A surface that mixes lysines, acidic residues, greasy side chains and exposed backbone poses a chemical problem: whatever covers it must replace the water it displaces with suitable partners for each. Our target, a Rieske (2Fe-2S) protein from an Omnitrophica bacterium, offers such a site, and the binder is a nanobody. Each structure and binding outcome here comes from computation, and none from measurement.

The target sequence: MPEYIPVFDVQDLPEEGLKALEVNGRAILIGRVNHQLVAFLDRCPHAAKPLKIGKLRGTELKCAWHGWTFDVLTGKSVPDHPAFRLTQYPVKIEGSKVLIIPPEPPQTSSL

The starting nanobody: QVQLVESGGGLVQAGGSLRLSCAVSGRISSADVIGWFRQAPGKEREFVATIDWGDGDTLYADSVKGRFTISRDTAKNMVFLQMNSLKIEDTALYYCAVQQFISVNVDSLADQFDYWGQGTQVTVSS

This is the structural model for those sequences.
């Protein structure tokens, strides 16, 4: 069973917004948007570019590269295209800690 | 918590080249983005280029694409901006900056960056 790991203190969690951090060699965005906890891979599913330099308006994050927009609460593109969704991670608060089920480490690929 | 010091600015003729350096100190991680911005007198701060500290992915403003190259040296904690084919319109104070957070409902890319250097002047003459 995948296990939750602590990643930072609740007091360091943004009121509204995202914090970038590295977990298991992967860049992850974690925070609160519209008062809901979210955690997702910092990688646009369209072109594999970082999402952190995009614009976050309301719950919608617009990728800086080709303008694809994603709802960070649901992971869906806007308009929804099932092949292009955010890679989300379970996230919760337990005691004074923010916890996630972390991404798998990147695999070494011959390609 | 992050400090940035730009260098390498100066006076250069149109069509010439110049290389800017940014020394980065403090807490920086593979999740962070470093960027170059510029501000001409009477104008707002303008995005130039960014580089992802971890994987090296880059983004360029359309006005500099093909002429400027951002790069990094993670061993030396340095970021560089190679500026070729300089135009008079490139004259500005150039800033290095770091982004560690994404804020909701922010109007410009510059407003997403958390730490800023003091800038280095680039002046392009005809």
């Amino acid at each position: 069973m995948p296990e939750y790991i602590p990643v930072f203190d609740v007091q360091d969690l943004p009121e509204e917004g995202l914090k970038a951090l590295e977990v298991n060699g992967r860049a992850i965005l974690i925070g609160r948007v519209n008062h809901q906890l979210v955690a997702f891979l910092d990688r646009c599913p369209h072109a594999a570019k970082p999402l952190k330099i995009g614009k976050l308006r309301g719950t919608e994050l617009k990728c800086a590269w080709h303008g694809w927009t994603f709802d960070v609460l649901t992971g869906k593109s806007v308009p929804d295209h099932p092949a292009f969704r955010l890679t989300q991670y379970p996230v919760k608060i337990e005691g004074s800690k923010v916890l996630i089920i972390p991404p798998e480490p990147p695999q070494t690929s011959s390609l | 918590q992050v400090q940035l010091v730009e260098s390498g600015g100066g006076l250069v003729q149109a069509g010439g080249s110049l290389r800017l350096s940014c020394a980065v100190s403090g807490r920086i991680s593979s999740a962070d983005v470093i960027g170059w911005f510029r501000q001409a007198p009477g104008k707002e701060r303008e995005f130039v280029a960014t580089i992802d500290w971890g994987d090296g992915d880059t983004l360029y403003a359309d006005s500099v694409k093909g002429r400027f190259t951002i790069s990094r040296d993670t061993a030396k904690n340095m970021v560089f901006l190679q500026m070729n084919s300089l135009k008079i319109e490139d004259t500005a104070l150039y800033y290095c900056a770091v982004q560690q957070f994404i804020s909701v409902n922010v109007d410009s890319l510059a407003d997403q960056f958390d730490y800023w250097g003091q800038g280095t002047q680039v002046t392009v003459s005809s």

Residues are numbered sequentially along each chain, without an antibody numbering scheme. At the start, the binder's CDR1 lies against the target's A20 to E22, and CDR2 meets the loops carrying P50, K52, I53 and W65. CDR3 forms backbone hydrogen bonds with the target's strands at L18, A20 and L56. Each mutant is made from the running best and compared with it.

We first swap D to N at position 32, in CDR1. The predicted outcome for binding is an improvement. The aspartate has no stable contact with the target, and the asparagine only grazes the target's A20. So little contact hardly explains the gain, though shedding a negative charge may help. This mutant becomes the running best.

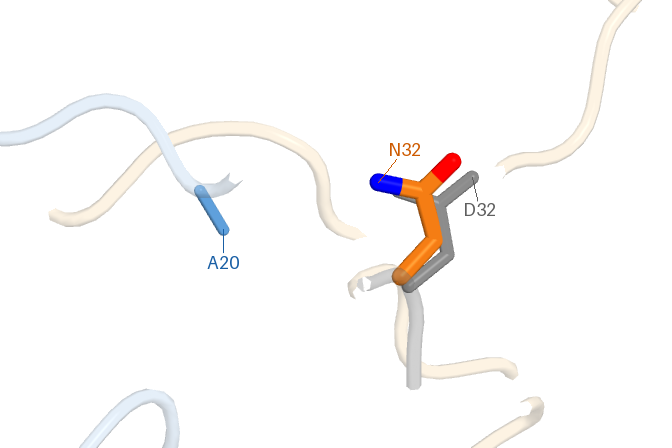
D to N at position 32 beside the target's A20, with the old side chain gray, the new one orange and target residues blue, as in all the close-ups. Only one of the repeated predictions is pictured each time, with dashes for its possible hydrogen bonds; the discussion ignores those that don't recur across predictions.

Once D to L at position 52 is made, in CDR2, the modelled interaction is severely undermined. The binder's aspartate rests on the target's P50 and forms a salt bridge with its K52, despite the like charge of its D42 nearby. With leucine, no reliable bound arrangement emerges. Leucine cannot pair with a lysine, which suggests that the salt bridge is worth more than the repulsion costs. We keep D52.

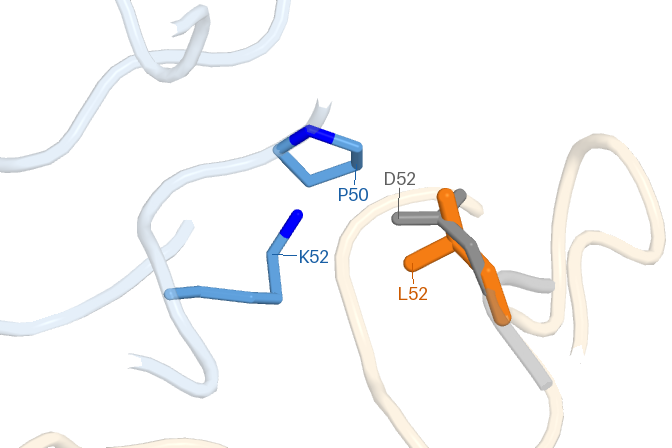
D to L at position 52, with the target's P50 and K52.

The next mutant combines N to Y at position 32, D to R at position 52, F to W at position 101 and I to T at position 102. It is predicted to reduce affinity greatly. It cannot be placed on the target with confidence, so we have only the old contacts to reason from. Arginine puts a positive charge where the partner of the target's K52 was, and threonine offers less hydrophobic surface to its L18 and L56. The larger aromatics may not fit either. We cannot apportion the blame, and all four swaps are dropped.

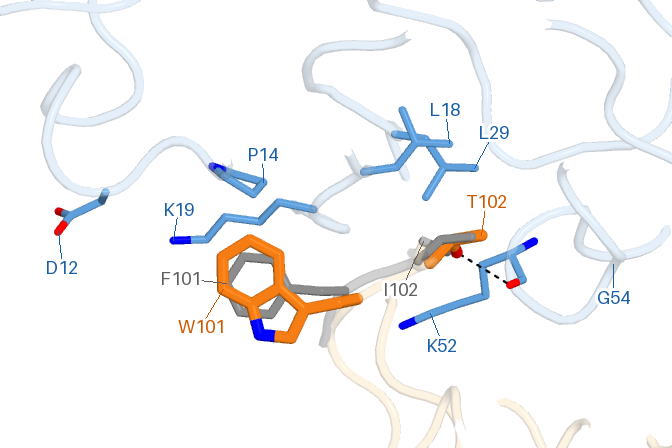
I to T at position 102 and F to W at position 101, with target residues including P14, L18, K19 and K52.

Carrying V to A at position 33, the binder is much improved in predicted binding. The valine touches the target's K52 and I53, while alanine touches only K52. Elsewhere, the binder's A31 now reaches the target's A27, and its Q99 settles against K52. A plausible reading is that the branched valine holds the surfaces apart, and trimming it lets the neighbours close in. This is the new running best.

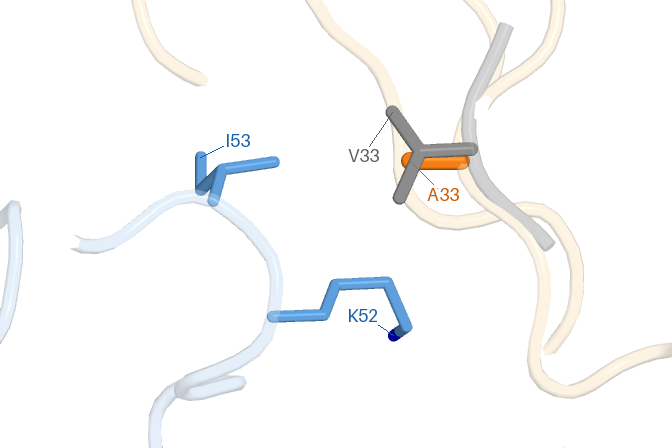
V to A at position 33, with the target's K52 and I53.

Swapping V to D at position 106, in CDR3, leaves the computed hold on the target far looser. The valine's backbone hydrogen-bonds to the target's R57. Aspartate might look like a natural partner for arginine, but it merely brushes R57 and the hydrogen bond disappears. Opposite charges need suitable geometry to pair. The valine stays.

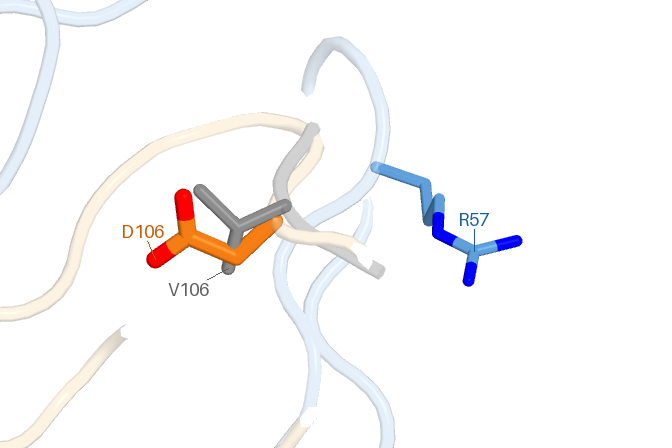
D to V's replacement, aspartate, at position 106, with the target's R57.

If V to F at position 106 is tested, it should come out behind the running best. Phenylalanine keeps the backbone bond to the target's R57 and adds contact with its K55, but the binder's L109 comes away from the target's I53. The ring may be displacing the rest of the loop. Again we keep valine.

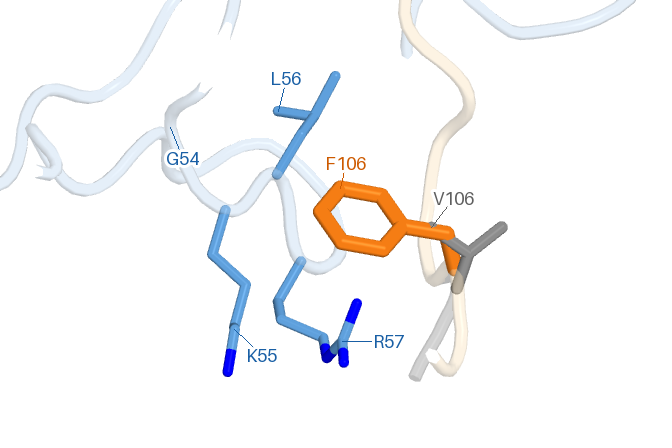
V to F at position 106, with the target's G54 to R57.

Four swaps are now made together: S to D at position 29, T to I at position 50, N to D at position 105 and L to I at position 109. The predicted outcome is essentially no change. The binder's D29 bonds to the backbone of the target's E22 but approaches its negative charge. D105 keeps the hydrogen bonds to the target's L56 and G58 and loses that to R57. The new I50 leans on the target's I53, while binder positions 59 and 109 let go of it, and A33 leaves the target's K52. Gains and losses may cancel, and nothing is carried forward.

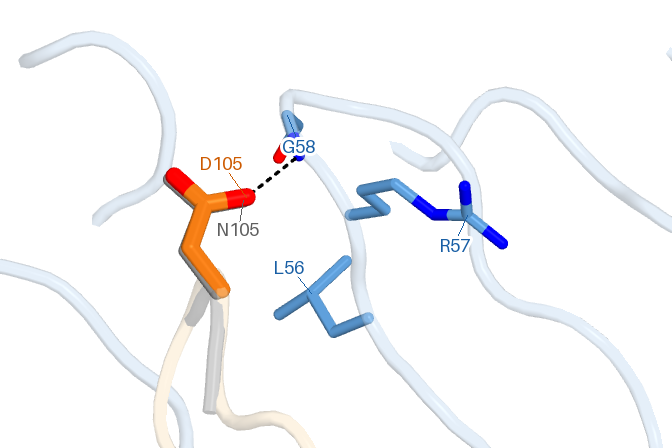
N to D at position 105, with the target's L56, R57 and G58.

Once A to S at position 31, I to G at position 102, V to I at position 104 and N to G at position 105 are made, the modelled interaction is badly undermined. No trustworthy complex is obtained. The glycines remove side chains that meet the target's L18, L29 and G58, and may slacken a loop that pairs with target strands. No swap is isolated here, and the set is discarded.

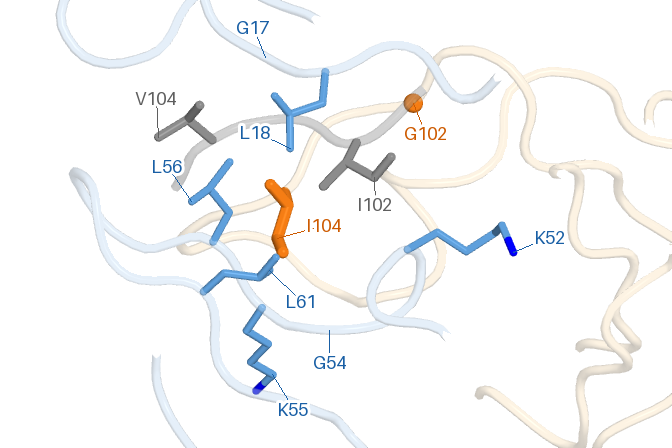
V to I at position 104 and I to G at position 102, laid onto the earlier design's pose, with target residues including G17, L18, K52 and L56.

Swapping L to W at position 59 is predicted to reduce affinity. Tryptophan keeps the leucine's contacts with the target's I53 and W65 and adds A64, but the binder's T58 loses its backbone hydrogen bond to W65. The bulky ring probably shifts its neighbour out of position, so leucine remains.

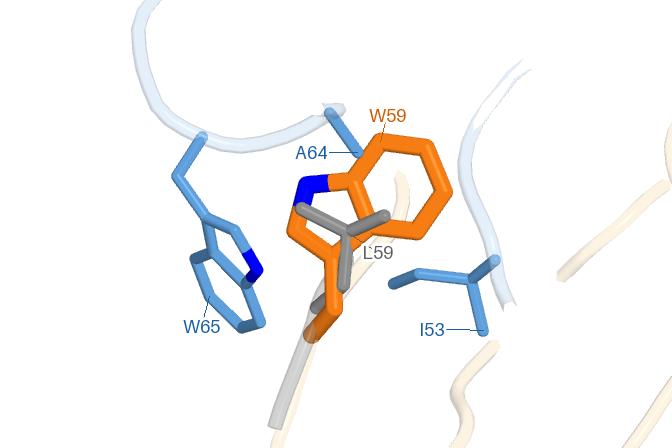
L to W at position 59, with the target's I53, A64 and W65.

Carrying D to P at position 57, the binder is about unchanged in predicted binding. The aspartate's salt bridge with the target's K49 gives way to proline lying against K49, and contact with the target's P50 persists. Either this salt bridge is worth little or the packing makes up for it. The swap is not adopted.

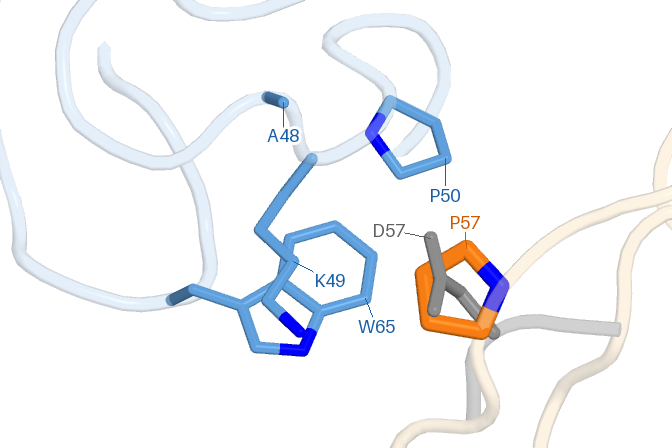
D to P at position 57, with the target's A48, K49, P50 and W65.

Swapping A to E at position 31 leaves the modelled grip much looser. Alanine nestles among the target's A20, L21 and A27, with its backbone bonded to K52. Glutamate loses A27 and that bond, and brings its charge near the target's E22. The binder's S30 also loses its hydrogen bond to E22, and its A33 and D52 lose packing. Size and repulsion may both contribute. We retain alanine.

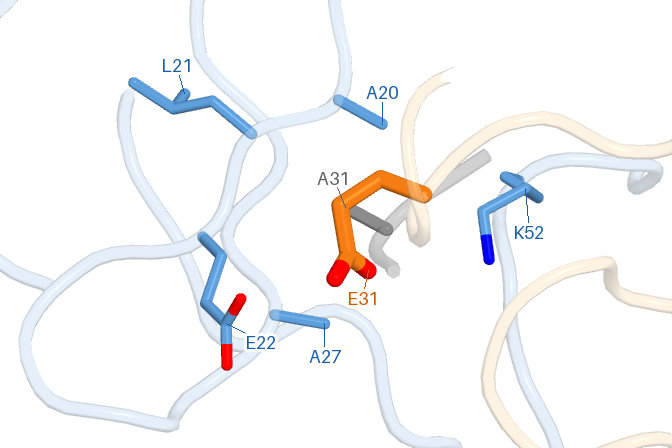
A to E at position 31, with the target's A20, L21, E22, A27 and K52.

If N to Y at position 105 is tested, it should fall far behind the running best. Tyrosine preserves the backbone pairing with the target's L56, but the hydrogen bonds to R57 and G58 go. The ring rests on G58, which the binder's V104 no longer reaches. Apparently a short polar side chain suits this exposed backbone better, and N105 stays.

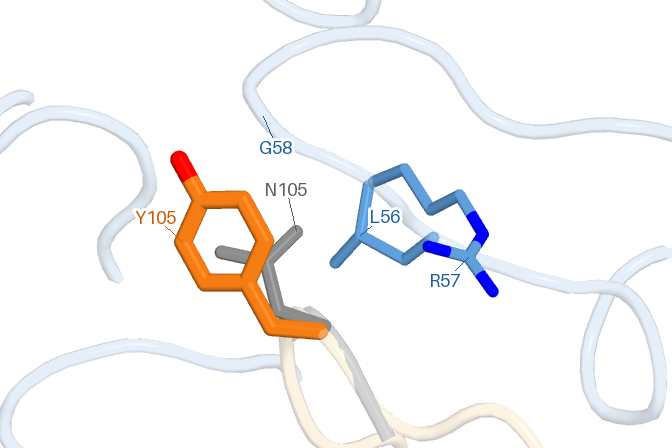
N to Y at position 105, with the target's L56, R57 and G58.

Next we swap D to M at position 55. The predicted outcome is no real change. Aspartate only skims the target's P50, and methionine finds no lasting partner, so this side chain seems to matter little. The running best stands.

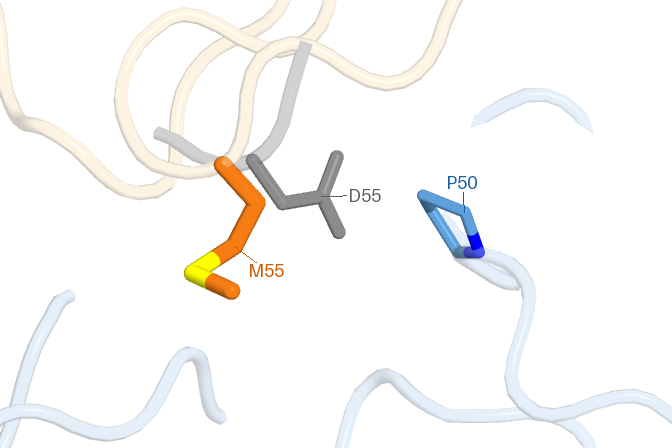
D to M at position 55, with the target's P50.

Once I to M at position 34, D to S at position 57, I to P at position 102 and S to G at position 103 are made, the modelled interaction is strengthened. The binder's P102 keeps the backbone bond to the target's L18 and trades packing on L29 and L56 for K19. Its S57 gives up the salt bridge to the target's K49 and reaches W65. Its Q112 gains a hydrogen bond to the backbone of the target's G54, while V104 leaves G58. Positions 34 and 103 have little or no contact either way. Proline may stiffen CDR3 usefully, but no swap can be credited alone. All four enter the running best.

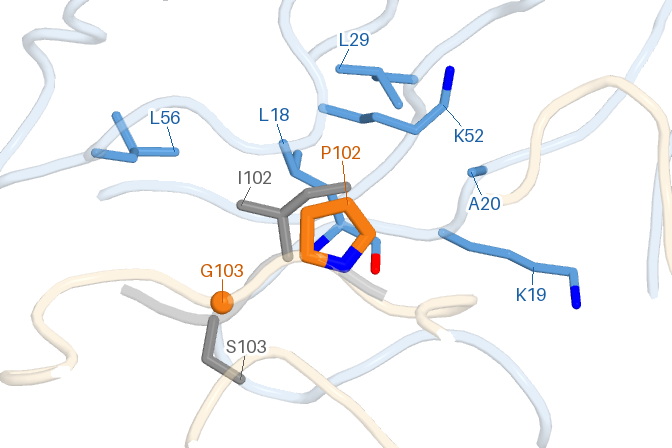
I to P at position 102 and S to G at position 103, with target residues including L18, K19, L29, K52 and L56.

A mutant with S to I at position 30, T to A at position 58, Q to F at position 99 and L to R at position 109 is predicted to lower affinity sharply. The binder's I30 packs near the target's E22 but cannot replace the serine's hydrogen bond, and R109 scarcely reaches the target's I53. A58 keeps its backbone bond to the target's W65. F99 loses the target's K52, as do the binder's A31 and A33. That retreat from K52 may matter most, though the swaps are not separated. None is kept.

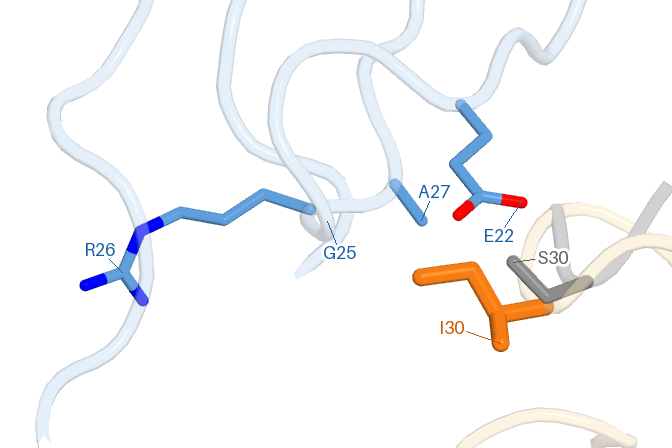
S to I at position 30, with the target's E22, G25, R26 and A27.

Carrying S to D at position 29, this time alone, the binder is roughly unchanged in computed binding. Serine hardly meets the target's L21 and E22. Aspartate lies against both and bonds to the backbone of E22, but repulsion between the carboxylates may offset this. Serine stays.

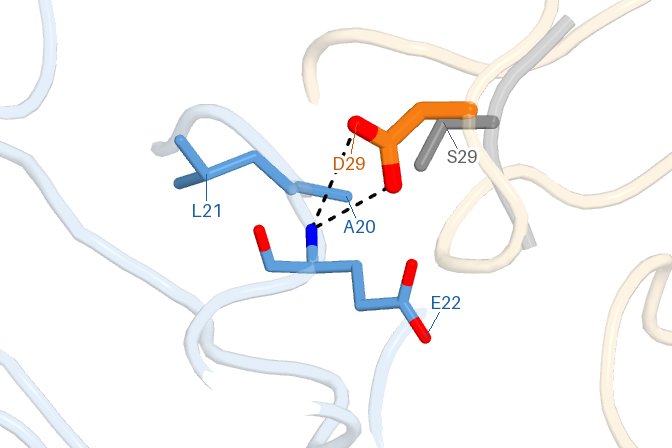
S to D at position 29, with the target's A20, L21 and E22.

Swapping N to F at position 105 leaves the predicted hold far looser. The backbone pairing with the target's L56 survives and the ring lies on R57, but the hydrogen bond to the backbone of G58 is lost. Tyrosine loses that bond too, while the aspartate in the earlier mixed mutant keeps it, which suggests that it matters. We keep asparagine.

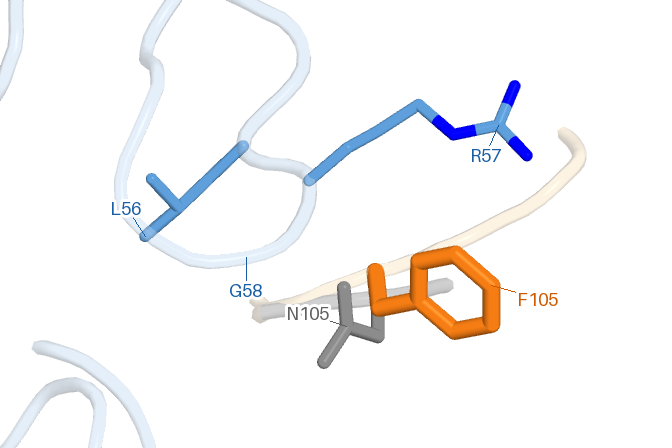
N to F at position 105, with the target's L56, R57 and G58.

If A to R at position 31 is tested, it should come out far behind the running best. The alanine's snug fit against the target's A20, L21 and A27 gives way to no dependable bound structure. Since long side chains of either charge fare badly here, lack of room is the likelier explanation. Alanine stays.

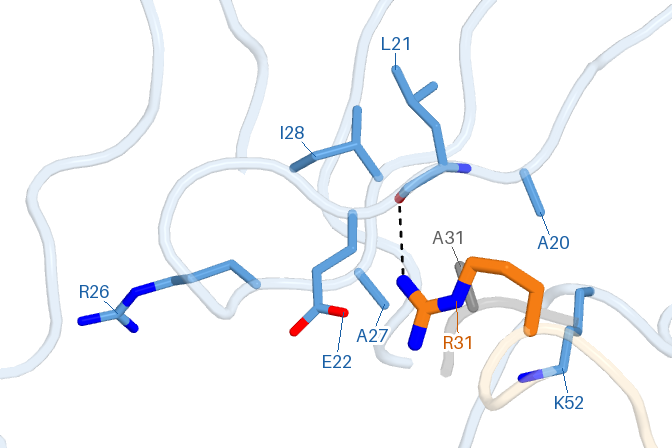
A to R at position 31, with target residues including A20, L21, E22, A27 and K52.

The overall best therefore carries N32, A33, M34, S57, P102 and G103. It is predicted to bind far better than the start, and its interface is modelled with confidence.

Its sequence: QVQLVESGGGLVQAGGSLRLSCAVSGRISSANAMGWFRQAPGKEREFVATIDWGDGSTLYADSVKGRFTISRDTAKNMVFLQMNSLKIEDTALYYCAVQQFPGVNVDSLADQFDYWGQGTQVTVSS

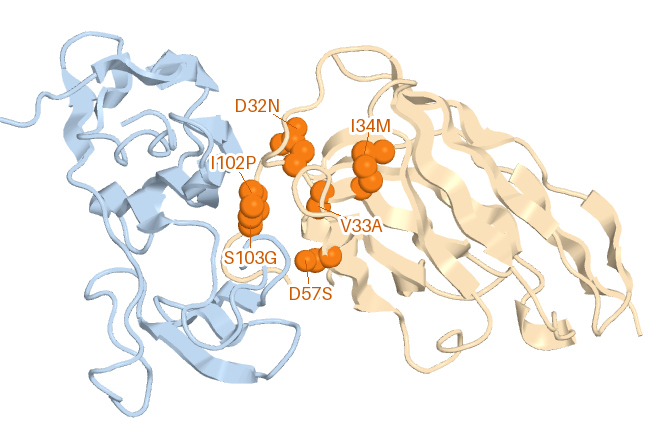
The whole final complex, with the target pale blue, the binder pale orange and the side chains that differ from the start as orange spheres.

What does this target want from a binder? The predictions favor a close fit around the target's K52, with an aspartate at binder position 52 for the salt bridge and small alanines at positions 31 and 33. They favor neutral asparagine over aspartate at position 32. The binder's S30 and Q99 supply hydrogen bonds to the target's E22 and K52, though neither is tested alone.

In CDR3, the predictions favor backbone pairing with the target's L18, A20 and L56, which proline at position 102 preserves, and a short polar side chain at position 105 to reach the backbone of G58. Moderate hydrophobic side chains suit the binder's positions 59 and 106, while its positions 29, 55 and 57 appear tolerant. The swaps to avoid, by these predictions, are those that remove the acid at 52, put long charged residues at 31, put aspartate at 106, or bring aromatic rings to 59, 105 or 106.